The target was a bacteriocin immunity protein from Lactobacillales.

Target sequence: MDKEIKNNAQRYVGDLIKLLESRTEQPSKLLDITDVLSQVSLKLDSESNPEVLVNKLVNYIRSVAIAGRINFSKEEEALVIELGTIGQKAGINGQYMADFSDKSQFYGIFDKNKIPRR

Starting binder sequence: SEEEERLERELEELERELQRAFERRERELHRINREFKREGMTEGDARQYRRAMRELKDQHRFGMRAYREELRRVRERLRRQ

Folding the sequences together gives this model.
């Protein structure tokens, strides 16, 4: 179960990175999105709570895309939706989101090991 | 036990934090929508706004369900003591 979730999330993240990086225009907000996608890809296999990580990822993607007026293609949108379905399984831990658009949350989470369910 | 009573209080405080986070994000999305309407909102912008708002509301609904289930479990354990 947990391995299947990680494998699916990895596939969706990888496919999304490929599509976004293939775009001709690469504005700073799009680069921020692909940076975070790449960071999540690096951390997924070792993540103890992948649903929370994916939930934060989707919130970040949506926040930054809106702010940057980045509109997703049908294929890109489908991948974000699939990731969102995974993230909805995060339960109570997925709901502690103080700042959706803060890129540093993906590095603080990974480095400090501080999304406790206590 | 005293540990479980502390957990119950922490969960109750978390509920307020979840509600505040949801309301903050909802206001931010409304503000962005108003800005885009003034600037000339494309169909893509409109679809993205509607998607984000729906996902926010769904996420909040699912999160509150999970919160209520966890709080119920903690309260059941406290009753058995």
């Amino acid at each position: 179960m947990d391995k299947e979730i990680k494998n699916n999330a990895q596939r969706y993240v990888g496919d999304l990175i490929k599509l976004l990086e293939s775009r001709t225009e690469q504005p700073s907000k799009l680069l921020d999105i692909t940076d975070v996608l790449s960071q999540v890809s690096l951390k997924l296999d070792s993540e103890s709570n992948p649903e929370v990580l994916v939930n934060k990822l989707v919130n970040y993607i949506r926040s930054v895309a809106i702010a940057g007026r980045i509109n997703f293609s049908k294929e890109e949108e489908a991948l974000v939706i699939e990731l969102g379905t995974i993230g909805q399984k995060a339960g109570i831990n997925g709901q502690y989101m103080a700042d959706f658009s803060d890129k540093s949350q993906f590095y603080g989470i990974f480095d400090k090991n501080k999304i406790p369910r206590r | 036990s005293e540990e479980e009573e502390r957990l119950e209080r922490e969960l109750e405080e978390l509920e307020r934090e979840l509600q505040r986070a949801f309301e903050r994000r909802e206001r931010e999305l409304h503000r962005i929508n108003r800005e885009f309407k003034r600037e000339g909102m494309t169909e893509g912008d409109a679809r993205q706004y509607r998607r984000a708002m729906r996902e926010l509301k769904d996420q909040h609904r699912f999160g509150m369900r999970a919160y209520r289930e966890e709080l119920r479990r903690v309260r059941e354990r406290l009753r058995r003591q």

All structures and binding effects described here were predicted by computation, and none was measured.

Trial 1 paired H60T with A66W in the binder's second helix, and predicted binding was reduced. T60 only grazed target Q95, while the tryptophan lay against target I92, which alanine had scarcely reached. The extra contact brought no net benefit, though either mutation could have been responsible. The starting design remained the baseline.

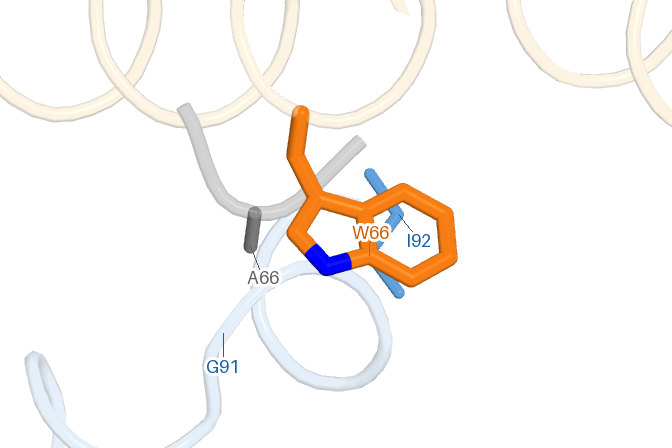
A66W beside target G91 and I92, with the old side chain in gray, the new one in orange and target residues in blue. Dashes in these pictures mark polar contacts in a single prediction; some don't hold up in repeat predictions, and the text doesn't count them.

In trial 2, Y67A in helix 2 left predicted binding essentially unchanged. Alanine still met target I92, as tyrosine had, suggesting that the aromatic ring added little. The mutation was not kept.

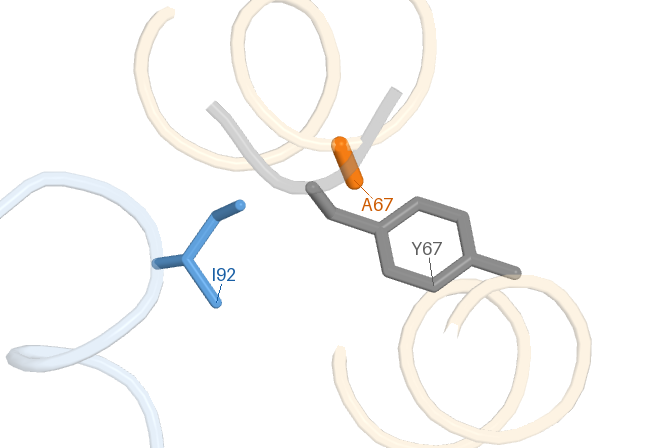
Y67A next to target I92.

Trial 3, L7Q in helix 1 with R51V in helix 2, was computed to be neutral and was set aside. Binder position 7 engaged the target in neither form. R51 had formed a salt bridge with target E77 and touched I81, but it also pressed against the positively charged target R62. Valine gave up attraction and repulsion together, and the two may have cancelled.

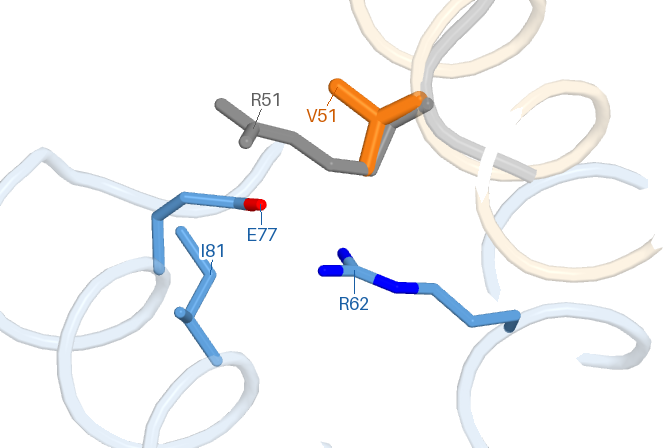
R51V with target R62, E77 and I81.

Q59H in helix 2, tested in trial 4, was predicted to impair binding. The glutamine had hydrogen-bonded to target N55. The histidine variant could not be placed reliably, so disruption of that bond was only a possible explanation. The baseline kept Q59.

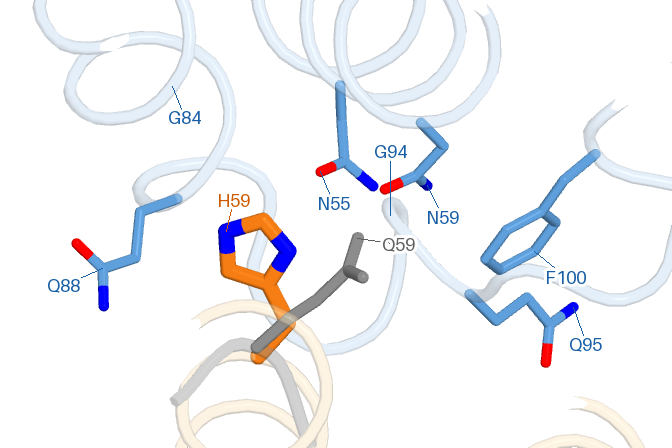
Q59H among target residues including N55, N59, G94 and Q95.

Trial 5 combined L29A in helix 1 with A66L, and the predicted effect was negative. Binder L29 had been in marginal contact with target I66, as had binder A66 with target I92. The new complex was too uncertain to show which mutation did the damage, and both were dropped.

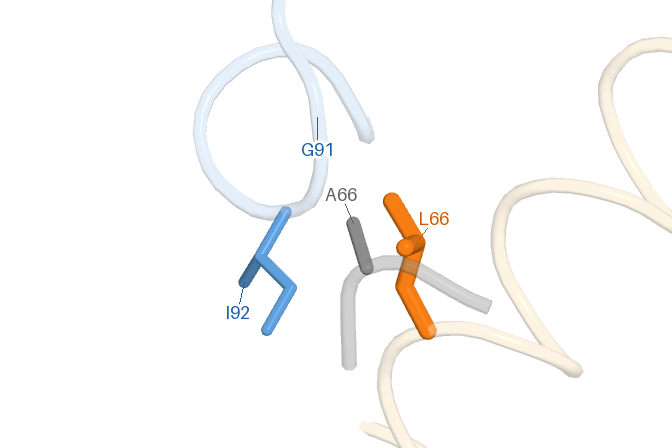
A66L near target G91 and I92.

Trial 6 introduced E55H in helix 2, which was computed to be strongly favorable. The glutamate had made a salt bridge with target R62 while sitting close to the like-charged target E77. Histidine instead rested against target V58 and R62 and hydrogen-bonded to target N59. A largely neutral ring offering both a flat surface and a polar nitrogen apparently suited this mixed patch better than a carboxylate. Nearby, binder Q48 shifted from target A65 and I66 toward N71, and binder R51 moved off target R62 and bonded to the backbone of target F72. This became the baseline.

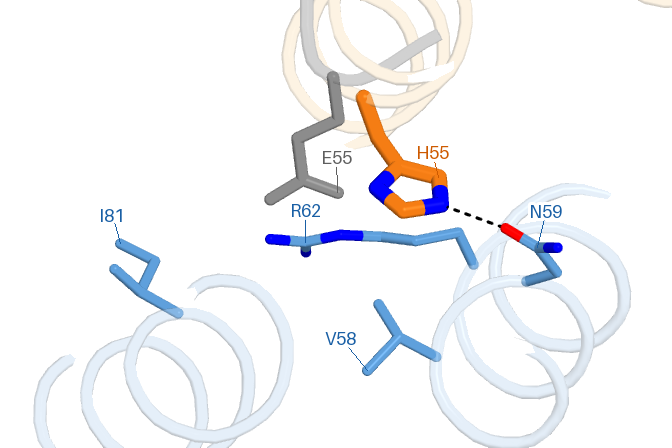
E55H with target V58, N59, R62 and I81.

Trial 7 brought L18A and F36W in helix 1 together with R51G and Q59H in helix 2, and predicted binding was improved. A18 lost the leucine's contact with target M97, and W36 covered target I66 and R69 as phenylalanine had. G51 surrendered the salt bridge to target E77 and the bond to F72. H59 retained the hydrogen bonds that glutamine made in this baseline, to target N55 and N59, and traded contact with target Y96 for a bond to the G94 backbone. Binder D45 also gained a hydrogen bond to target N71.

All four mutations were carried forward, with none individually credited. Q59H alone had been unfavorable in the starting design, so either its effect depended on neighbors such as H55 or the other mutations outweighed its cost.

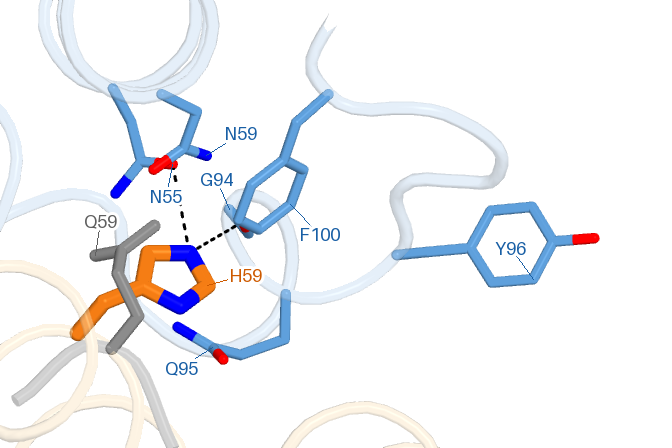
Q59H with target N55, N59, G94, Q95, Y96 and F100.

In trial 8, A66Q was computed to be unfavorable and was rejected. Both side chains lay against target G91 and I92, but with glutamine present, binder H59 lost its bond to the target G94 backbone. This single mutation suggested that the helix needed a small residue here to sit close, consistent with the earlier tryptophan and leucine variants.

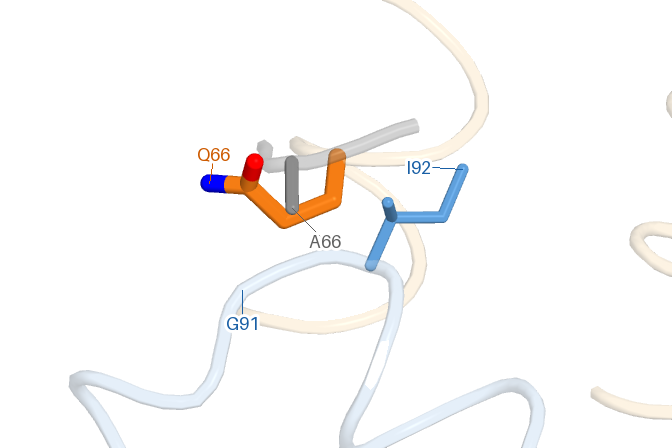
A66Q beside target G91 and I92.

L7Y, in trial 9, had no appreciable predicted effect. Leucine had made no lasting contact, and the longer tyrosine just brushed target I92, probably too lightly to matter. The baseline stayed as it was.

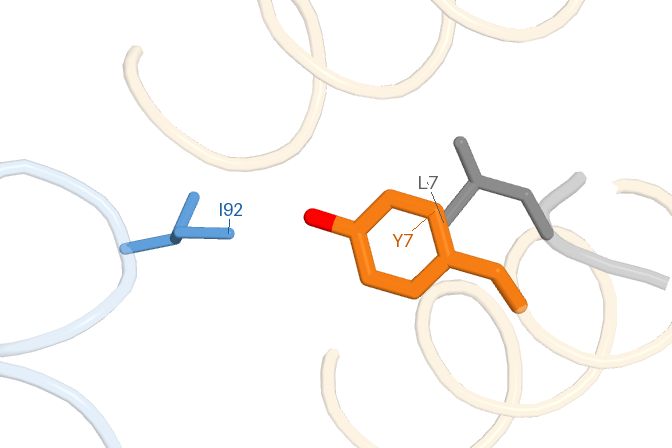
L7Y and target I92.

Trial 10 placed R25Y in helix 1, and predicted binding was about the same. Both residues leaned on target F100, with tyrosine bonding to the target backbone at A98 and F100 where arginine had used M97. Meanwhile, binder H59 lost its bonds to target N59 and G94. Gains and losses may have balanced, and R25 was retained.

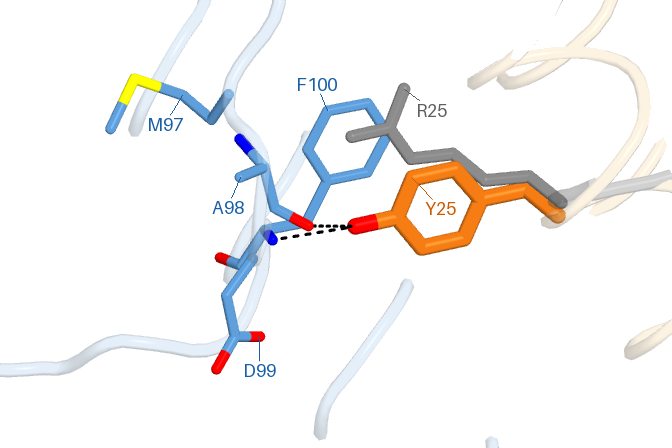
R25Y alongside target M97, A98, D99 and F100.

Trial 11 joined M41E, in the loop between the helices, with H55Q, and the pair was predicted to impair binding. Binder position 41 stayed at the fringe of target R69. Q55 reproduced the histidine's contacts with target V58, R62 and N59, although binder H59 lost its bond to target G94. The ring at position 55 may have supported the local geometry better, but such similar contacts did not settle the cause. Neither mutation was adopted.

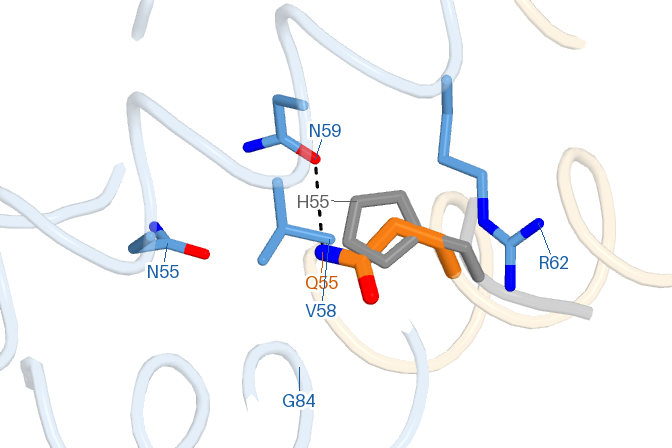
H55Q among target residues including N55, V58, N59 and R62.

For trial 12, with D45Y, H55L, F62N and G63T all in helix 2, the predicted effect was strongly negative. The mutations removed the carboxylate that held target R69 and N71, the histidine bonded to target N59 and the phenyl ring against target Q88. They also put a branched side chain near target Q95. No trustworthy binding geometry emerged, so the loss could not be apportioned, and the set was discarded.

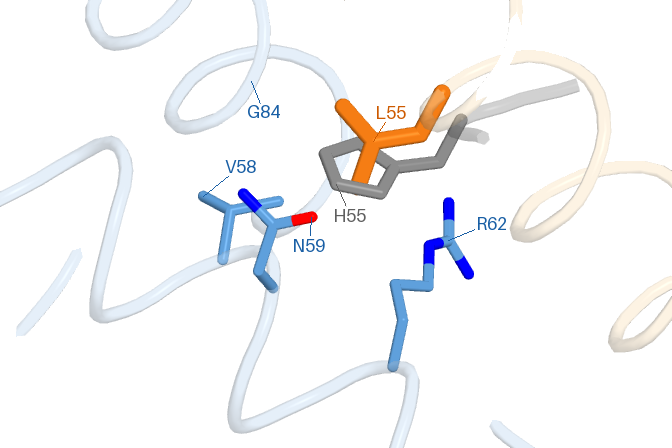
H55L with target V58, N59, R62 and G84.

Predicted binding was unchanged by E4L in trial 13. Near the start of helix 1, neither side chain made a persistent contact with the target, which likely explained the indifference to charge. E4 stayed.

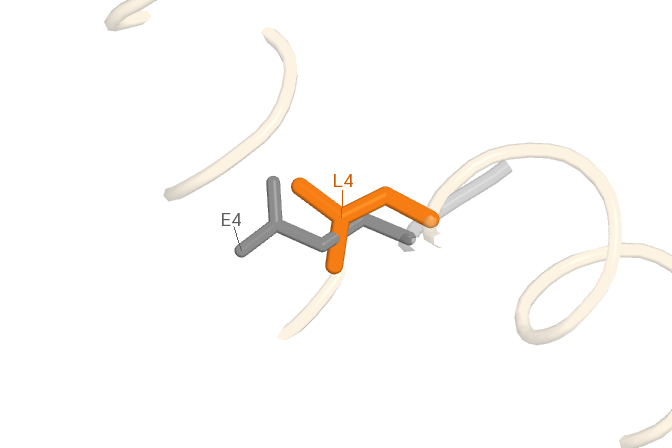
E4L, with no target residue close enough to be drawn.

Trial 14 combined L7Y with Y67I and was predicted to improve binding. Y7 again only skimmed target I92. Binder Y67 had touched both target I92 and Q95, whereas isoleucine settled on Q95 alone, and binder L14 gained contact with that glutamine too. Since L7Y had been neutral on this same baseline, the gain pointed to Y67I, at least in the presence of Y7. A compact aliphatic residue may have let both helices seat better around target Q95 while offering more surface than alanine. Both mutations entered the baseline.

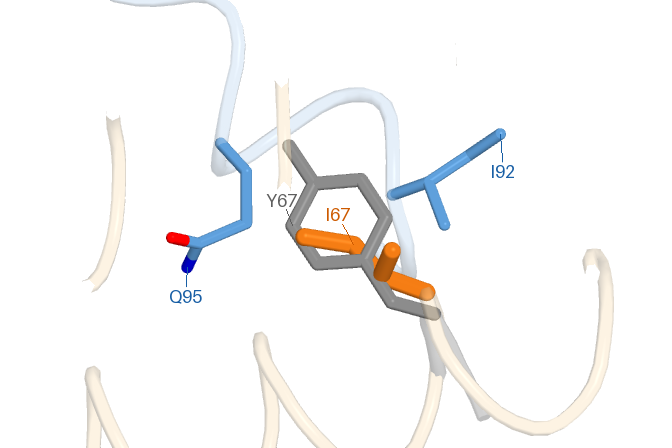
Y67I beside target I92 and Q95.

In trial 15, the loop mutation T42Y came with D45E, Q48M and F62H in helix 2, and predicted binding was reduced. Y42 lost a faint contact with target N71. E45 preserved the salt bridge to target R69 but not the hydrogen bond to N71. M48 lay along target R69, I70 and N71 but could not replace the glutamine's bonds to target R62 and the I70 backbone. The binder's G40 backbone also let go of R69. Although H62 added a hydrogen bond to target Q88, erosion of the polar network around the target loop plausibly cost more. None of the four was kept.

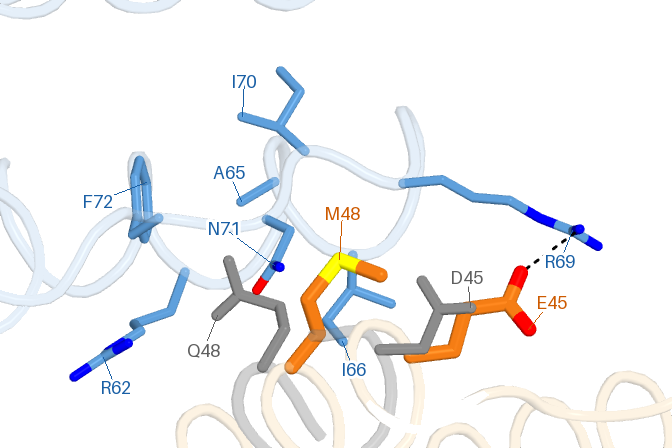
Q48M and D45E with target residues including R62, R69, I70, N71 and F72.

Trial 16, comprising L11F and R25H in helix 1 and A52G and L56F in helix 2, was computed to be unfavorable. F11 made firmer contact with target I92, H25 stayed on target F100, and F56 newly reached target N59, R62, S63 and F100. Against this, G52 largely lost the alanine's contact with target I66, and binder L14 came away from target Q95 and Y96. The added bulk may have displaced existing packing, or glycine may have loosened the helix. The baseline held.

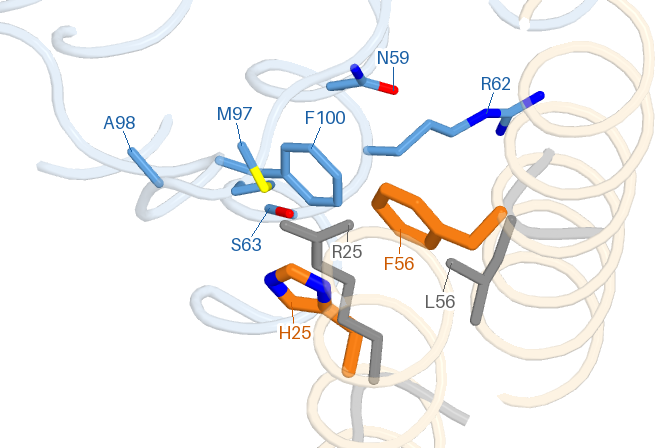
L56F and R25H with target N59, R62, S63, M97, A98 and F100.

The predicted effect of G44D, early in helix 2, was neutral in trial 17. Aspartate made fuller contact with target N71 than glycine had, while binder Q48 lost its hydrogen bond to target R62, possibly an even exchange. G44 was retained.

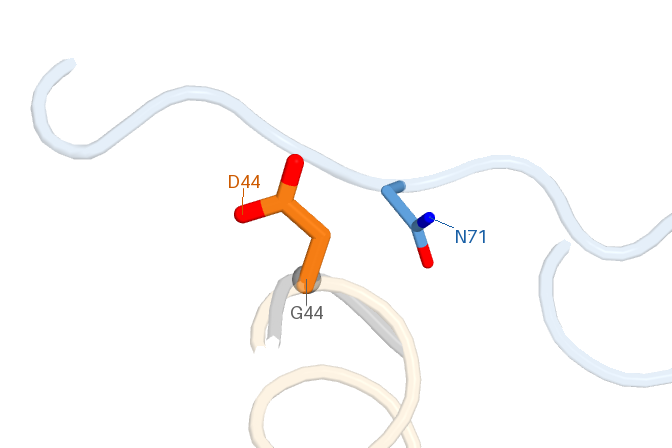
G44D next to target N71.

Trial 18 tested M41D with G51E, leaving predicted binding about the same. Like the methionine, D41 hardly reached target R69. E51 sat against the like-charged target E77. Binder G40 lost its bond to target R69, and binder Q48 exchanged contacts with target R62 and F72 for one with I66. These changes would have suggested a penalty, so the contacts did not explain the result. The pair was not taken forward.

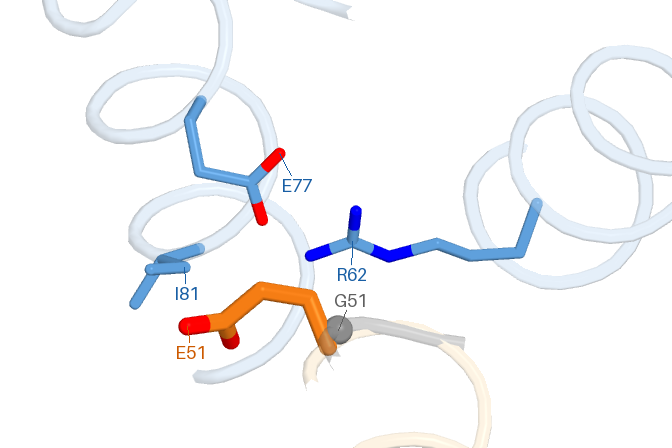
G51E with target R62, E77 and I81.

The best design overall came from trial 14 and carried L7Y, L18A, F36W, R51G, E55H, Q59H and Y67I. Its predicted binding was far better than that of the starting design, and its interface was modelled with confidence.

Final binder sequence: SEEEERYERELEELEREAQRAFERRERELHRINREWKREGMTEGDARQYRGAMRHLKDHHRFGMRAIREELRRVRERLRRQ

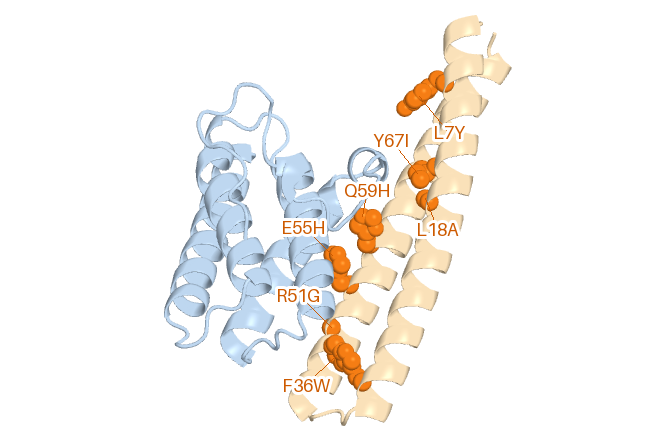
The whole final complex, with the target in pale blue, the binder in pale orange and side chains that differ from the start as orange spheres.

At the center of the interface, the predictions favored side chains that could both pack and hydrogen-bond. The clearest case was histidine at binder position 55, against target V58, N59 and R62. Binder H59 bonded to target N55, N59, G94 and Q95, but was favored only as part of a combination. Around the target loop from R69 to F72, the preferred designs kept a polar network: acidic binder E39 and D45 and the G40 backbone for R69, with D45 also holding N71 and Q48 bonding to the I70 backbone.

Nonpolar binder residues flanked these sites, with L29, I32, W36 and A52 around target I66, F62 on Q88, a small A66 against G91 and I92, and aliphatic L14 and I67 on Q95. Binder positions 4, 7, 44 and 51 appeared tolerant of the residues tried. The predictions argued against glutamate at binder position 55 and against enlarging A66, and, less certainly, against trading the hydrogen bonds of D45 and Q48 for packing or adding bulk merely to touch more of the target.